Reading a nanobody interface on a putative pre-16S rRNA nuclease

The starting design is a 118-residue nanobody modelled against a putative pre-16S rRNA nuclease from the Microgenomates group, or possibly one domain of it. All the structures and binding outcomes here come from computation, and none is a measurement.

Target sequence: MRILGIDFGIAKIGLAITDNSLAQPLGVIKNHRETLNKIIQIIEQEGIERIVIGVSEGEIGQKAQEYGQRLKETTSLEVFFQDETLTTKEAIAKMIEAGKRKKYRQEKEDAFAAAIILQAYLDKQNV

Starting nanobody: QVQLVESGGGLVQAGGSLRLSCAASRSLDDFSSMGWYRQAPGKQRELVADILFVGITEYADSVKGRFTIARDNAKNTAYLQMNSLKPEDTAVYYCNALYRRDWGSELWGQGTQVTVSS

Backbone model:
């Protein structure tokens, strides 16, 4: 199953992808009026079957949920919300095992955050 | 060890064009994104252009419409076509790649100088 992970932000959106048990960062895009169409294009090109969006408390979490609802309405895909406060232990451990990413993570920080969110979701699904 | 090697930098007059190349020592299919960043003296490194594996591109507002990023998978090379160059484009340009399978470990080239004279 191909799953798209999203780290929603007001200015930038981080993206990650997987079709197995290991999430991988995909990239970062600007968040503006045309961005939803770019995400739909990714969904079509990669054959995405499910979307996972990280949510936090407060206003940014509410906007993330609204963005997820727009994606669900536009794509008809299932959209799941991953609580970001629950993502840290196992996802971080997998990132540490996979390599020294924090040593190299600089300009694409939001893509790594999206991969952490997606990985936490995958670990709960026992996949 | 995987390497990114930039070329195509140099001195050019305002209004001119340059084409930067970034040759990778392995298949571009190993990367989820490739792109170009630049750093002028005394400034922070900034995104110039990025291309995701899926073909989606992003550009800095200051270069949109003038610069074009492309990939050539057969040559394991990314290109940045820079047209209508301005003195403000003077910087060291760095190629960047994000690995698909190594938790997005980043690679950086050593940089190539682009100088645009008025």
């Amino acid at each position: 199953m191909r799953i798209l992970g999203i780290d929603f932000g007001i200015a930038k959106i981080g993206l990650a992808i997987t079709d197995n048990s290991l999430a991988q960062p995909l990239g970062v895009i600007k968040n503006h009026r045309e961005t939803l169409n770019k995400i739909i294009q990714i969904i079509e090109q990669e054959g995405i079957e499910r979307i996972v969006i990280g949510v936090s408390e407060g206003e940014i979490g509410q906007k993330a949920q609204e963005y997820g609802q727009r994606l669900k309405e536009t794509t008809s895909l299932e959209v799941f919300f991953q609580d970001e406060t629950l993502t840290t232990k196992e996802a971080i451990a997998k990132m540490i095992e996979a390599g020294k990413r924090k040593k190299y993570r600089q300009e694409k920080e939001d893509a790594f955050a999206a991969a952490i969110i997606l990985q936490a979701y995958l670990d709960k699904q026992n996949v | 060890q995987v390497q990114l090697v930039e070329s195509g930098g140099g001195l050019v007059q305002a209004g001119g064009s340059l084409r930067l190349s970034c040759a990778a020592s392995r298949s571009l299919d190993d990367f989820s994104s490739m792109g170009w960043y630049r750093q002028a003296p005394g400034k922070q490194r900034e995104l110039v252009a990025d291309i995701l594996f899926v073909g989606i591109t992003e550009y800095a507002d200051s270069v949109k419409g003038r610069f074009t990023i492309a990939r050539d998978n057969a040559k394991n090379t990314a290109y940045l076509q820079m047209n209508s160059l301005k003195p403000e484009d003077t910087a060291v340009y760095y190629c960047n790649a994000l690995y698909r399978r190594d938790w997005g470990s980043e690679l950086w080239g050593q940089g190539t100088q682009v100088t645009v004279s008025s």

Residues are numbered sequentially along each chain, with no antibody numbering scheme. The nanobody's CDR1 meets the target strand at Pro25 and Leu26, while CDR2 spans target Ile29, Lys30 and the helix from Lys38 to Glu46. CDR3 reaches target Gln24, Phe112 and Ala115. Binder Ser33, Asp50 and Asn96 converge on target Lys108, and framework residues lie against its neighbor Glu107. Each variant is compared with the running best, initially this design.

In CDR3, binder Tyr99 only grazes target Pro25. Will the target be bound less tightly after Y99D? No, more tightly, the prediction says, and this variant becomes the running best. Asp99 has no lasting contact with the target. Elsewhere, binder Arg45 now lies against target Arg105 and Glu107 and hydrogen bonds to the Arg105 backbone, while binder Arg101 loses its backbone bond to target Gln24 and binder Trp103 leaves target Met95. The benefit is probably indirect, perhaps through a resettling of CDR3.

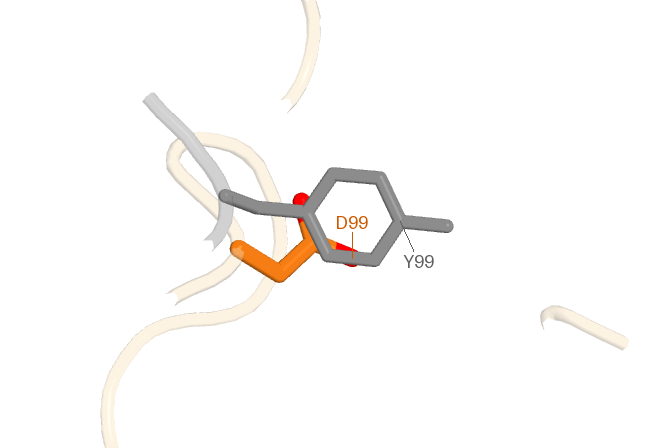
Y99D, with no target residue near enough to draw; in close-ups the old side chain is gray, the new one orange and target residues blue. Each close-up shows one of several predicted models, with close polar atoms joined by dashes; a bond that most other predictions lack is treated as absent in the text.

Binder Gly104, also in CDR3, makes a backbone hydrogen bond to target Lys102. In what direction, if any, would G104S move binding? Sharply downward, by the prediction. The variant cannot be placed on the target with confidence. Glycine allows backbone angles that other residues find costly, and the loop may need such a turn here.

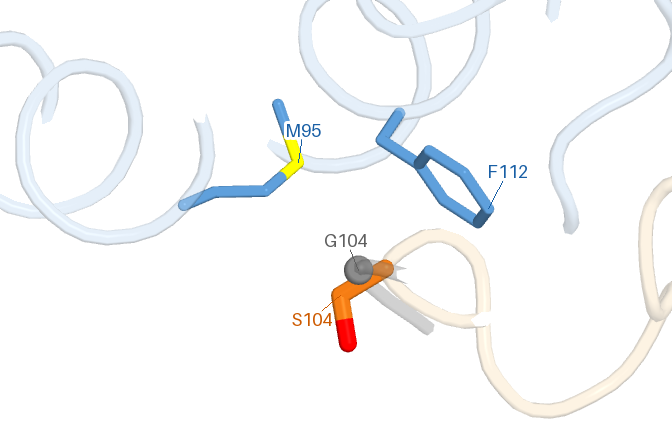
G104S laid onto the earlier design's pose, with target Met95 and Phe112.

Binder Phe53 in CDR2 makes no consistent contact with the target. Is F53R a help, a hindrance, or neither? A predicted help, and it joins Y99D in the running best. Arg53 brushes target Leu26 and Glu46. A positive side chain plausibly suits the neighborhood of the acidic Glu46 better than a phenyl ring does, although no salt bridge appears.

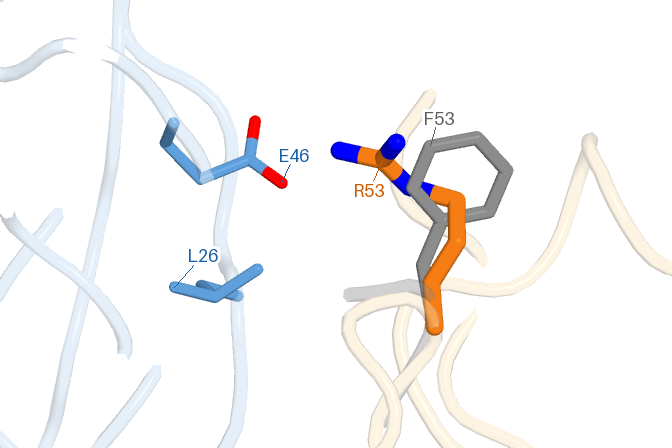
F53R beside target Leu26 and Glu46.

Further along CDR2, binder Tyr59 hydrogen bonds through its backbone to target Lys30. Would Y59E tighten or loosen the grip? Neither, likely: predicted binding is about the same, so Tyr59 stays. Glu59 keeps the bond, and binder Glu106 gains contact with target Phe112. A bond made by the main chain can survive a very different side chain, which probably explains the tolerance.

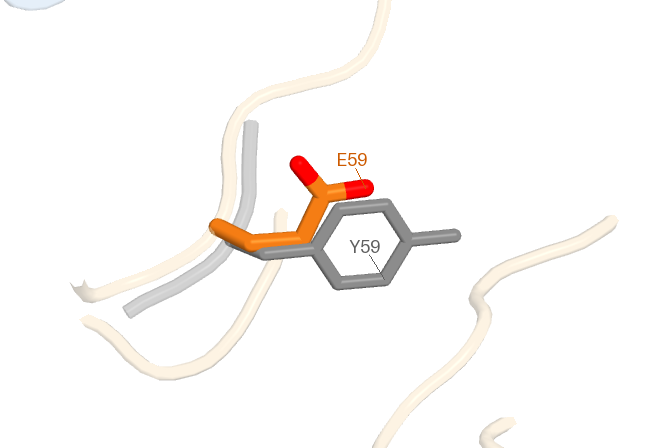
Y59E, with no target residue close enough to show.

Binder Glu106 in CDR3 lies along target Gln106, Glu107 and Lys108, hydrogen bonding to the backbone of the latter two. Does E106G leave binding increased, decreased, or unchanged? Decreased, in the model. Gly106 merely skims target Gln106, and a new contact between binder Val54 and target Ile42 does not make up the difference. The likely cost is the carboxylate, a good acceptor for backbone NH groups in this target loop.

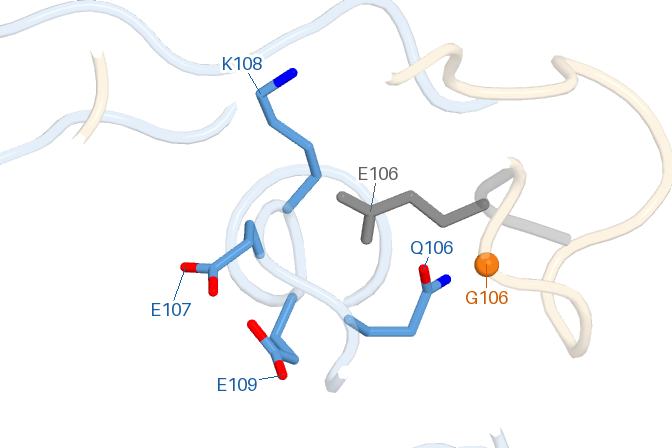
E106G with target Gln106, Glu107, Lys108 and Glu109.

In CDR1, binder Ser32 rests on target Leu26 and hydrogen bonds to the backbone of Pro25 and Leu26. Is the S32D variant predicted to be the better binder? No, it is predicted to be far worse. Asp32 still touches Leu26 but loses the hydrogen bonds. Binder Trp103 picks up target Leu22 and Met95, while binder Arg45 loses a salt bridge to target Glu107 and binder Glu106 slips off target Lys108. A hydroxyl can donate a hydrogen bond and a carboxylate cannot, which may be decisive beside this strand.

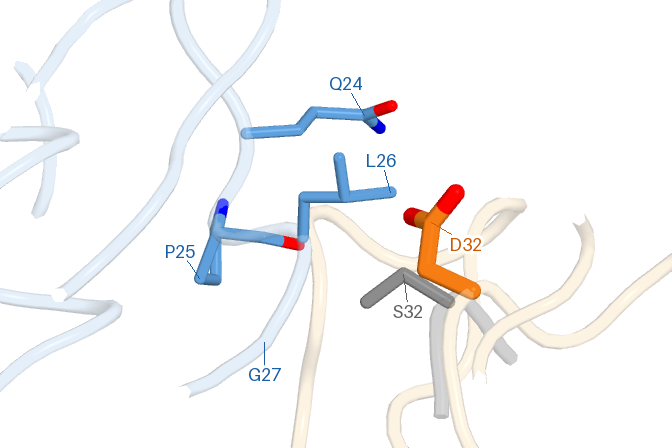
S32D against target Gln24, Pro25, Leu26 and Gly27.

The running best still has Glu106 bonded to the backbone of target Glu107 and Lys108. Will the target be bound less tightly after E106H? Yes, much less tightly, according to the model, which finds no reliable placement for the variant. Histidine is polar, but its ring probably cannot reproduce the reach and charge of glutamate.

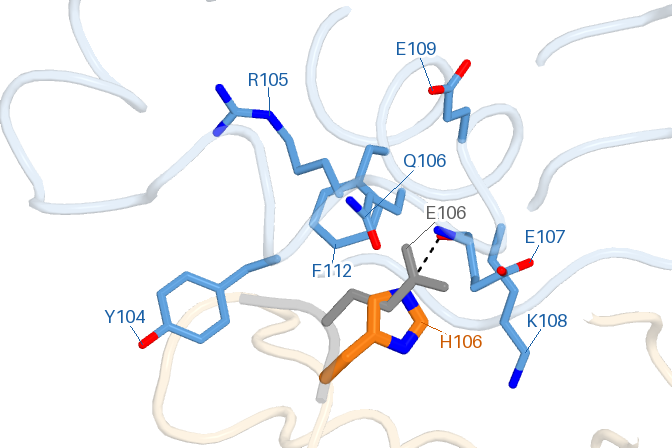
E106H with the target stretch from Tyr104 to Glu109, and Phe112.

Binder Ser32 likewise retains its bonds to the backbone of target Pro25 and Leu26. Which way, if at all, would S32E move binding? Downward, in the prediction, though less steeply than with aspartate. Glu32 touches Leu26 without the hydrogen bonds, and binder Trp103 gains target Leu22. A longer arm may carry the charge away from the strand more easily, but it still offers no donor.

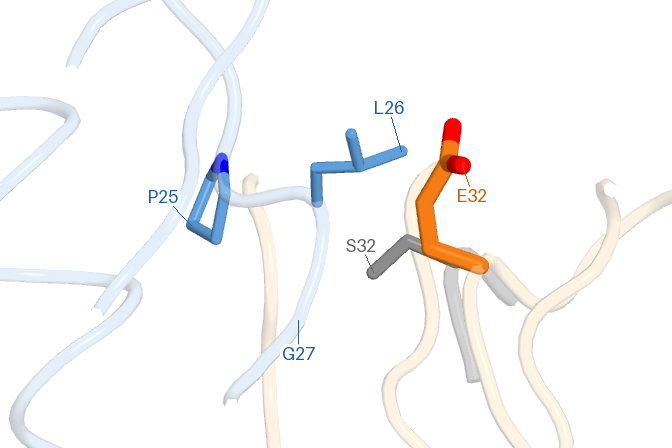
S32E next to target Pro25, Leu26 and Gly27.

Binder Leu98 in CDR3 nestles among target Pro25, Lys108 and Phe112. What is the verdict on L98P: help, hindrance, or neither? A predicted hindrance. Pro98 retains only a faint touch on Lys108, and the nanobody shifts. Binder Val54 gains target Leu26 and Ile42, and binder Arg101 forms a salt bridge with target Asp19, but binder Ser32 loses its bond to Pro25 and its packing against Leu26. Proline is probably too short to fill this greasy spot, and may also bend the loop.

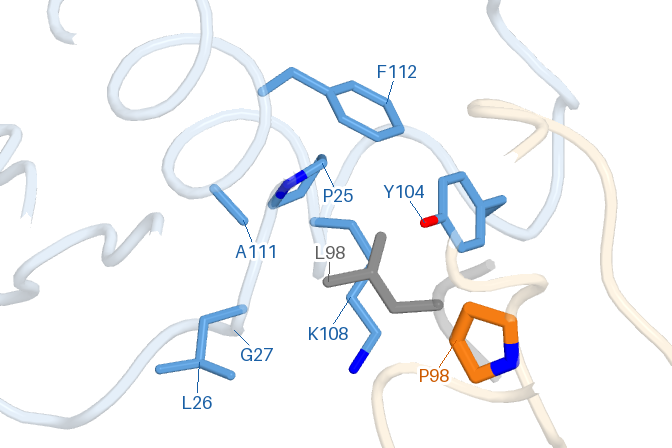
L98P among target residues including Pro25, Lys108, Ala111 and Phe112.

At the base of CDR3, binder Asn96 hydrogen bonds to target Lys108. Would N96A tighten or loosen the grip? Loosen it, the computation suggests. Ala96 makes no stable contact, and binder Trp108 loses touch with target Tyr104. A lysine tip enclosed in an interface needs polar partners, and alanine presumably leaves it underserved.

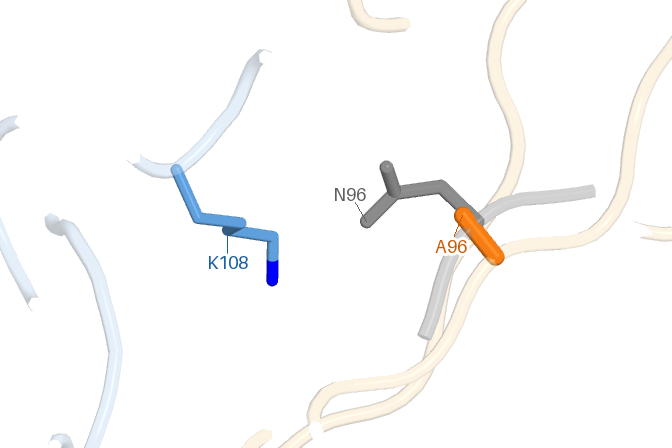
N96A beside target Lys108.

Binder Leu52 in CDR2 sits against target Ile29. Is binding increased, decreased, or unchanged by L52W? Greatly decreased, as modelled. Trp52 reaches target Pro25, Leu26, Gly27, Lys108 and Ala111, but the pose moves. Binder Ser32 comes off target Leu26, binder Leu47 replaces Tyr37 and Arg45 against target Glu107, and binder Lys64 ends up near the like-charged target Lys30. The large ring seems to win its contacts by pushing the rest of the interface out of register.

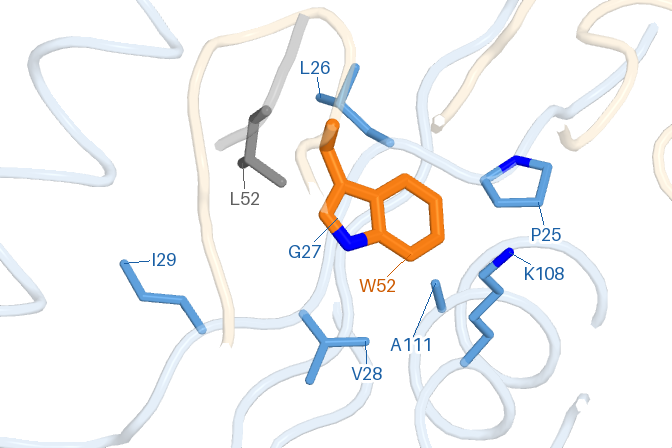
L52W with the target strand from Pro25 to Ile29, plus Lys108 and Ala111.

Binder Asn96 remains a hydrogen-bonding partner of target Lys108 in the running best. Is the N96I variant predicted to bind better? No, it is predicted to bind worse. Ile96 leans on target Glu107, but the bond to Lys108 is gone and binder Trp108 again leaves target Tyr104. Since small and larger nonpolar residues both fall short, the amide's polarity probably matters more than filling space.

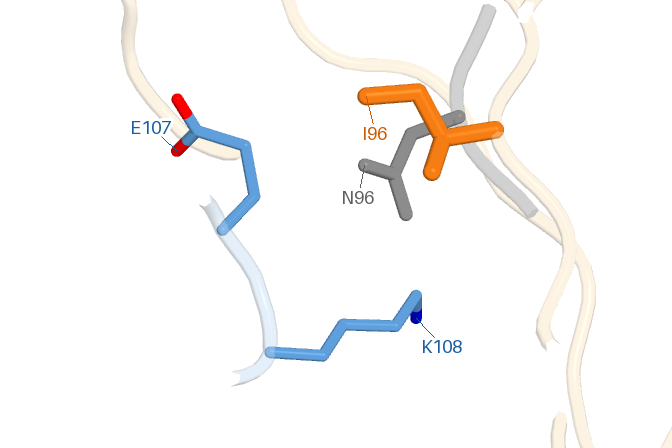
N96I with target Glu107 and Lys108.

Binder Arg100 in CDR3 hydrogen bonds to target Gln24. Will the target be bound less tightly after R100E? No, about equally tightly in the prediction, and Arg100 is retained. Glu100 only just reaches Gln24. That both a lost bond and a reversed charge are tolerated suggests a peripheral contact that water can readily replace.

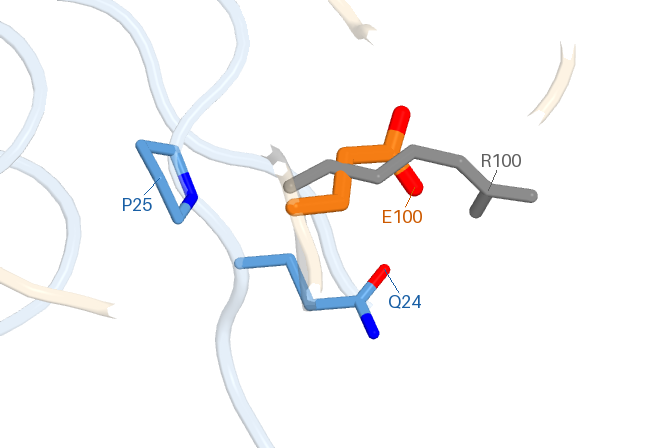
R100E near target Gln24 and Pro25.

Back in CDR1, binder Ser32 touches target Leu26 and bonds to the strand's backbone. In what direction, if any, would S32Y move binding? Far downward, by the prediction, with no trustworthy pose emerging. Tyrosine has a hydroxyl, but at the far end of a bulky ring. Together with the acidic replacements, this points to a need for a small donor held close to the main chain.

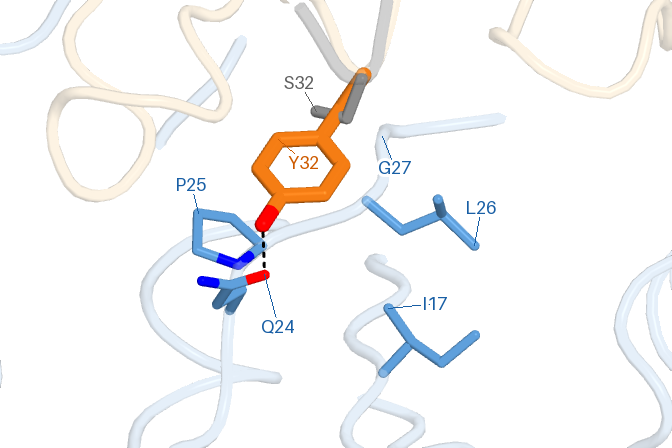
S32Y with target Ile17, Gln24, Pro25, Leu26 and Gly27.

Binder Glu106 lines the target from Gln106 to Lys108 and bonds to its backbone. Would you call E106S a help, a hindrance, or neither? A large hindrance, as computed. Ser106 touches target Tyr104 instead, and binder Arg45 loses its packing and salt bridge with target Glu107. Like glycine and histidine, serine lacks the long, acidic arm that this loop seems to favor. The contacts do not clearly explain why it fares worse than glycine.

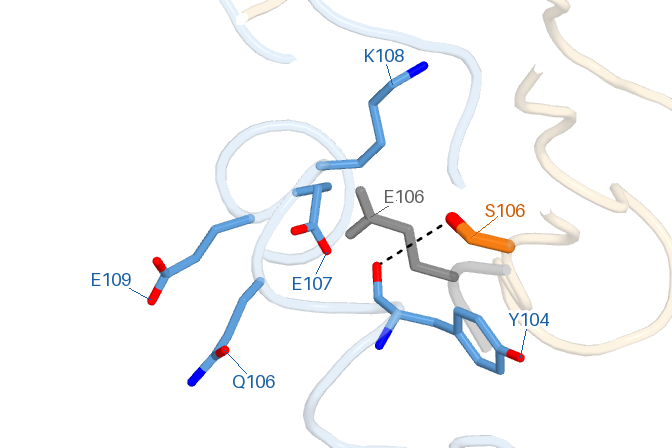
E106S with target Tyr104, Gln106, Glu107, Lys108 and Glu109.

In CDR2, binder Glu58 lies across target Ile29 and Lys30 and forms a salt bridge with target Lys38. Would E58N tighten or loosen the grip? It is predicted to loosen it greatly, and the model settles on no dependable arrangement. Asparagine is shorter and neutral, so it probably gives up both the packing and the charge pairing in this lysine-flanked patch.

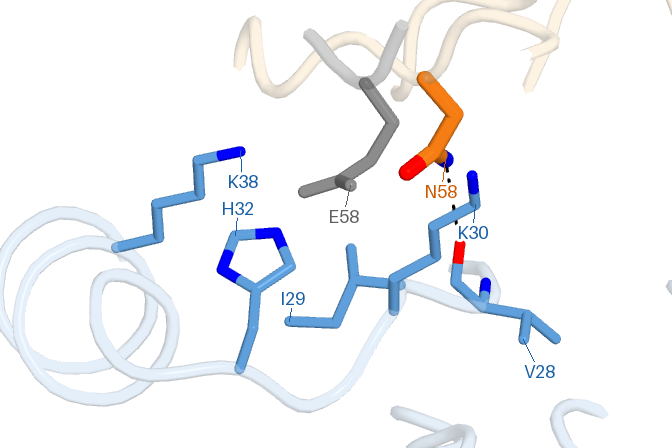
E58N with target Val28, Ile29, Lys30, His32 and Lys38.

Binder Trp103 in CDR3 covers target Ala23, Ala115 and Ile116. Does W103I increase binding, decrease it, or leave it unchanged? Roughly unchanged, in the model, so Trp103 stays. Ile103 settles against target Phe112, while binder Arg45 loses its packing against target Glu107. This nonpolar surface apparently accommodates more than one hydrophobic shape.

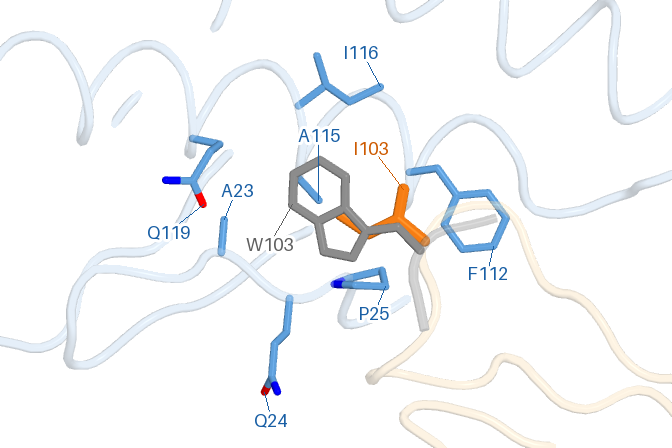
W103I among target residues including Ala23, Phe112, Ala115 and Ile116.

Binder Thr57 in CDR2 makes a backbone hydrogen bond to target Lys38. Is the T57Y variant predicted to be the better binder? No, it is predicted to be comparable, and is not carried forward. Tyr57 preserves the bond; binder Glu106 gains target Phe112, and binder Ile56 loses target Lys38. As at position 59, the main chain seems to do the work.

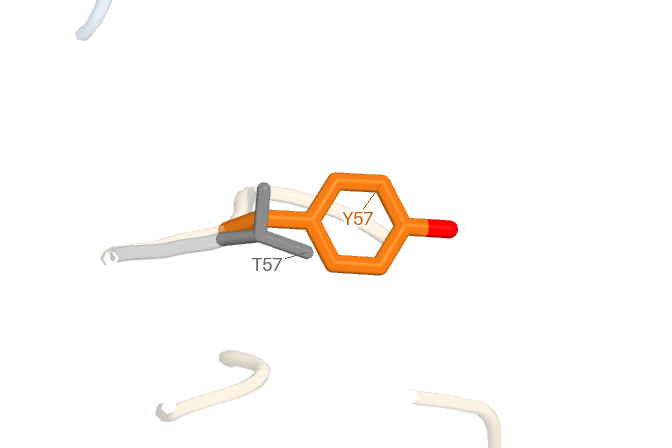
T57Y, with no target residue within drawing distance.

The best design overall carries Y99D and F53R. It is predicted to bind far better than the starting nanobody, with moderate confidence in the modelled interface.

Final nanobody: QVQLVESGGGLVQAGGSLRLSCAASRSLDDFSSMGWYRQAPGKQRELVADILRVGITEYADSVKGRFTIARDNAKNTAYLQMNSLKPEDTAVYYCNALDRRDWGSELWGQGTQVTVSS

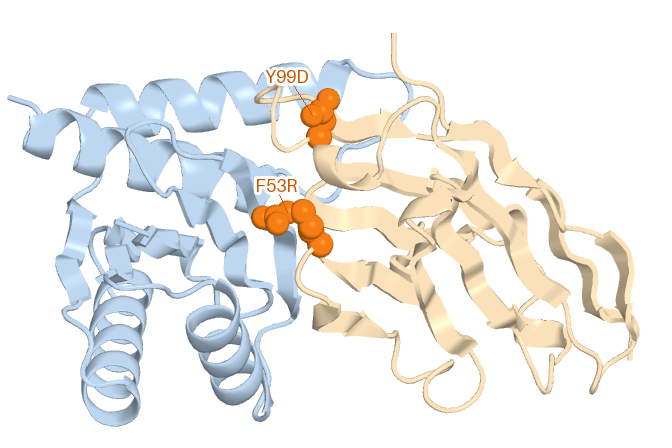
The whole final complex, with the target pale blue, the binder pale orange and the side chains that differ from the start as orange spheres.

The predictions favor a binder that satisfies the target's exposed backbone and its lysines. That means a small hydroxyl at binder position 32 for target Pro25 and Leu26, glutamate at 106 for the backbone of target Glu107 and Lys108, and glutamate at 58 for target Lys38. Target Lys108 is best met by asparagine at binder position 96, alongside Ser33 and Asp50, which were not varied. Leucines at binder positions 52 and 98 supply well-sized nonpolar packing, and glycine at 104 probably preserves the loop's shape.

At the edges, the predictions prefer aspartate at binder position 99 and arginine at 53 to the original aromatics, and are indifferent to the swaps tried at 57, 59, 100 and 103. They argue against acid or bulk at 32, tryptophan at 52, proline at 98, nonpolar residues at 96, a side chain at 104, and giving up the glutamate at 58 or 106.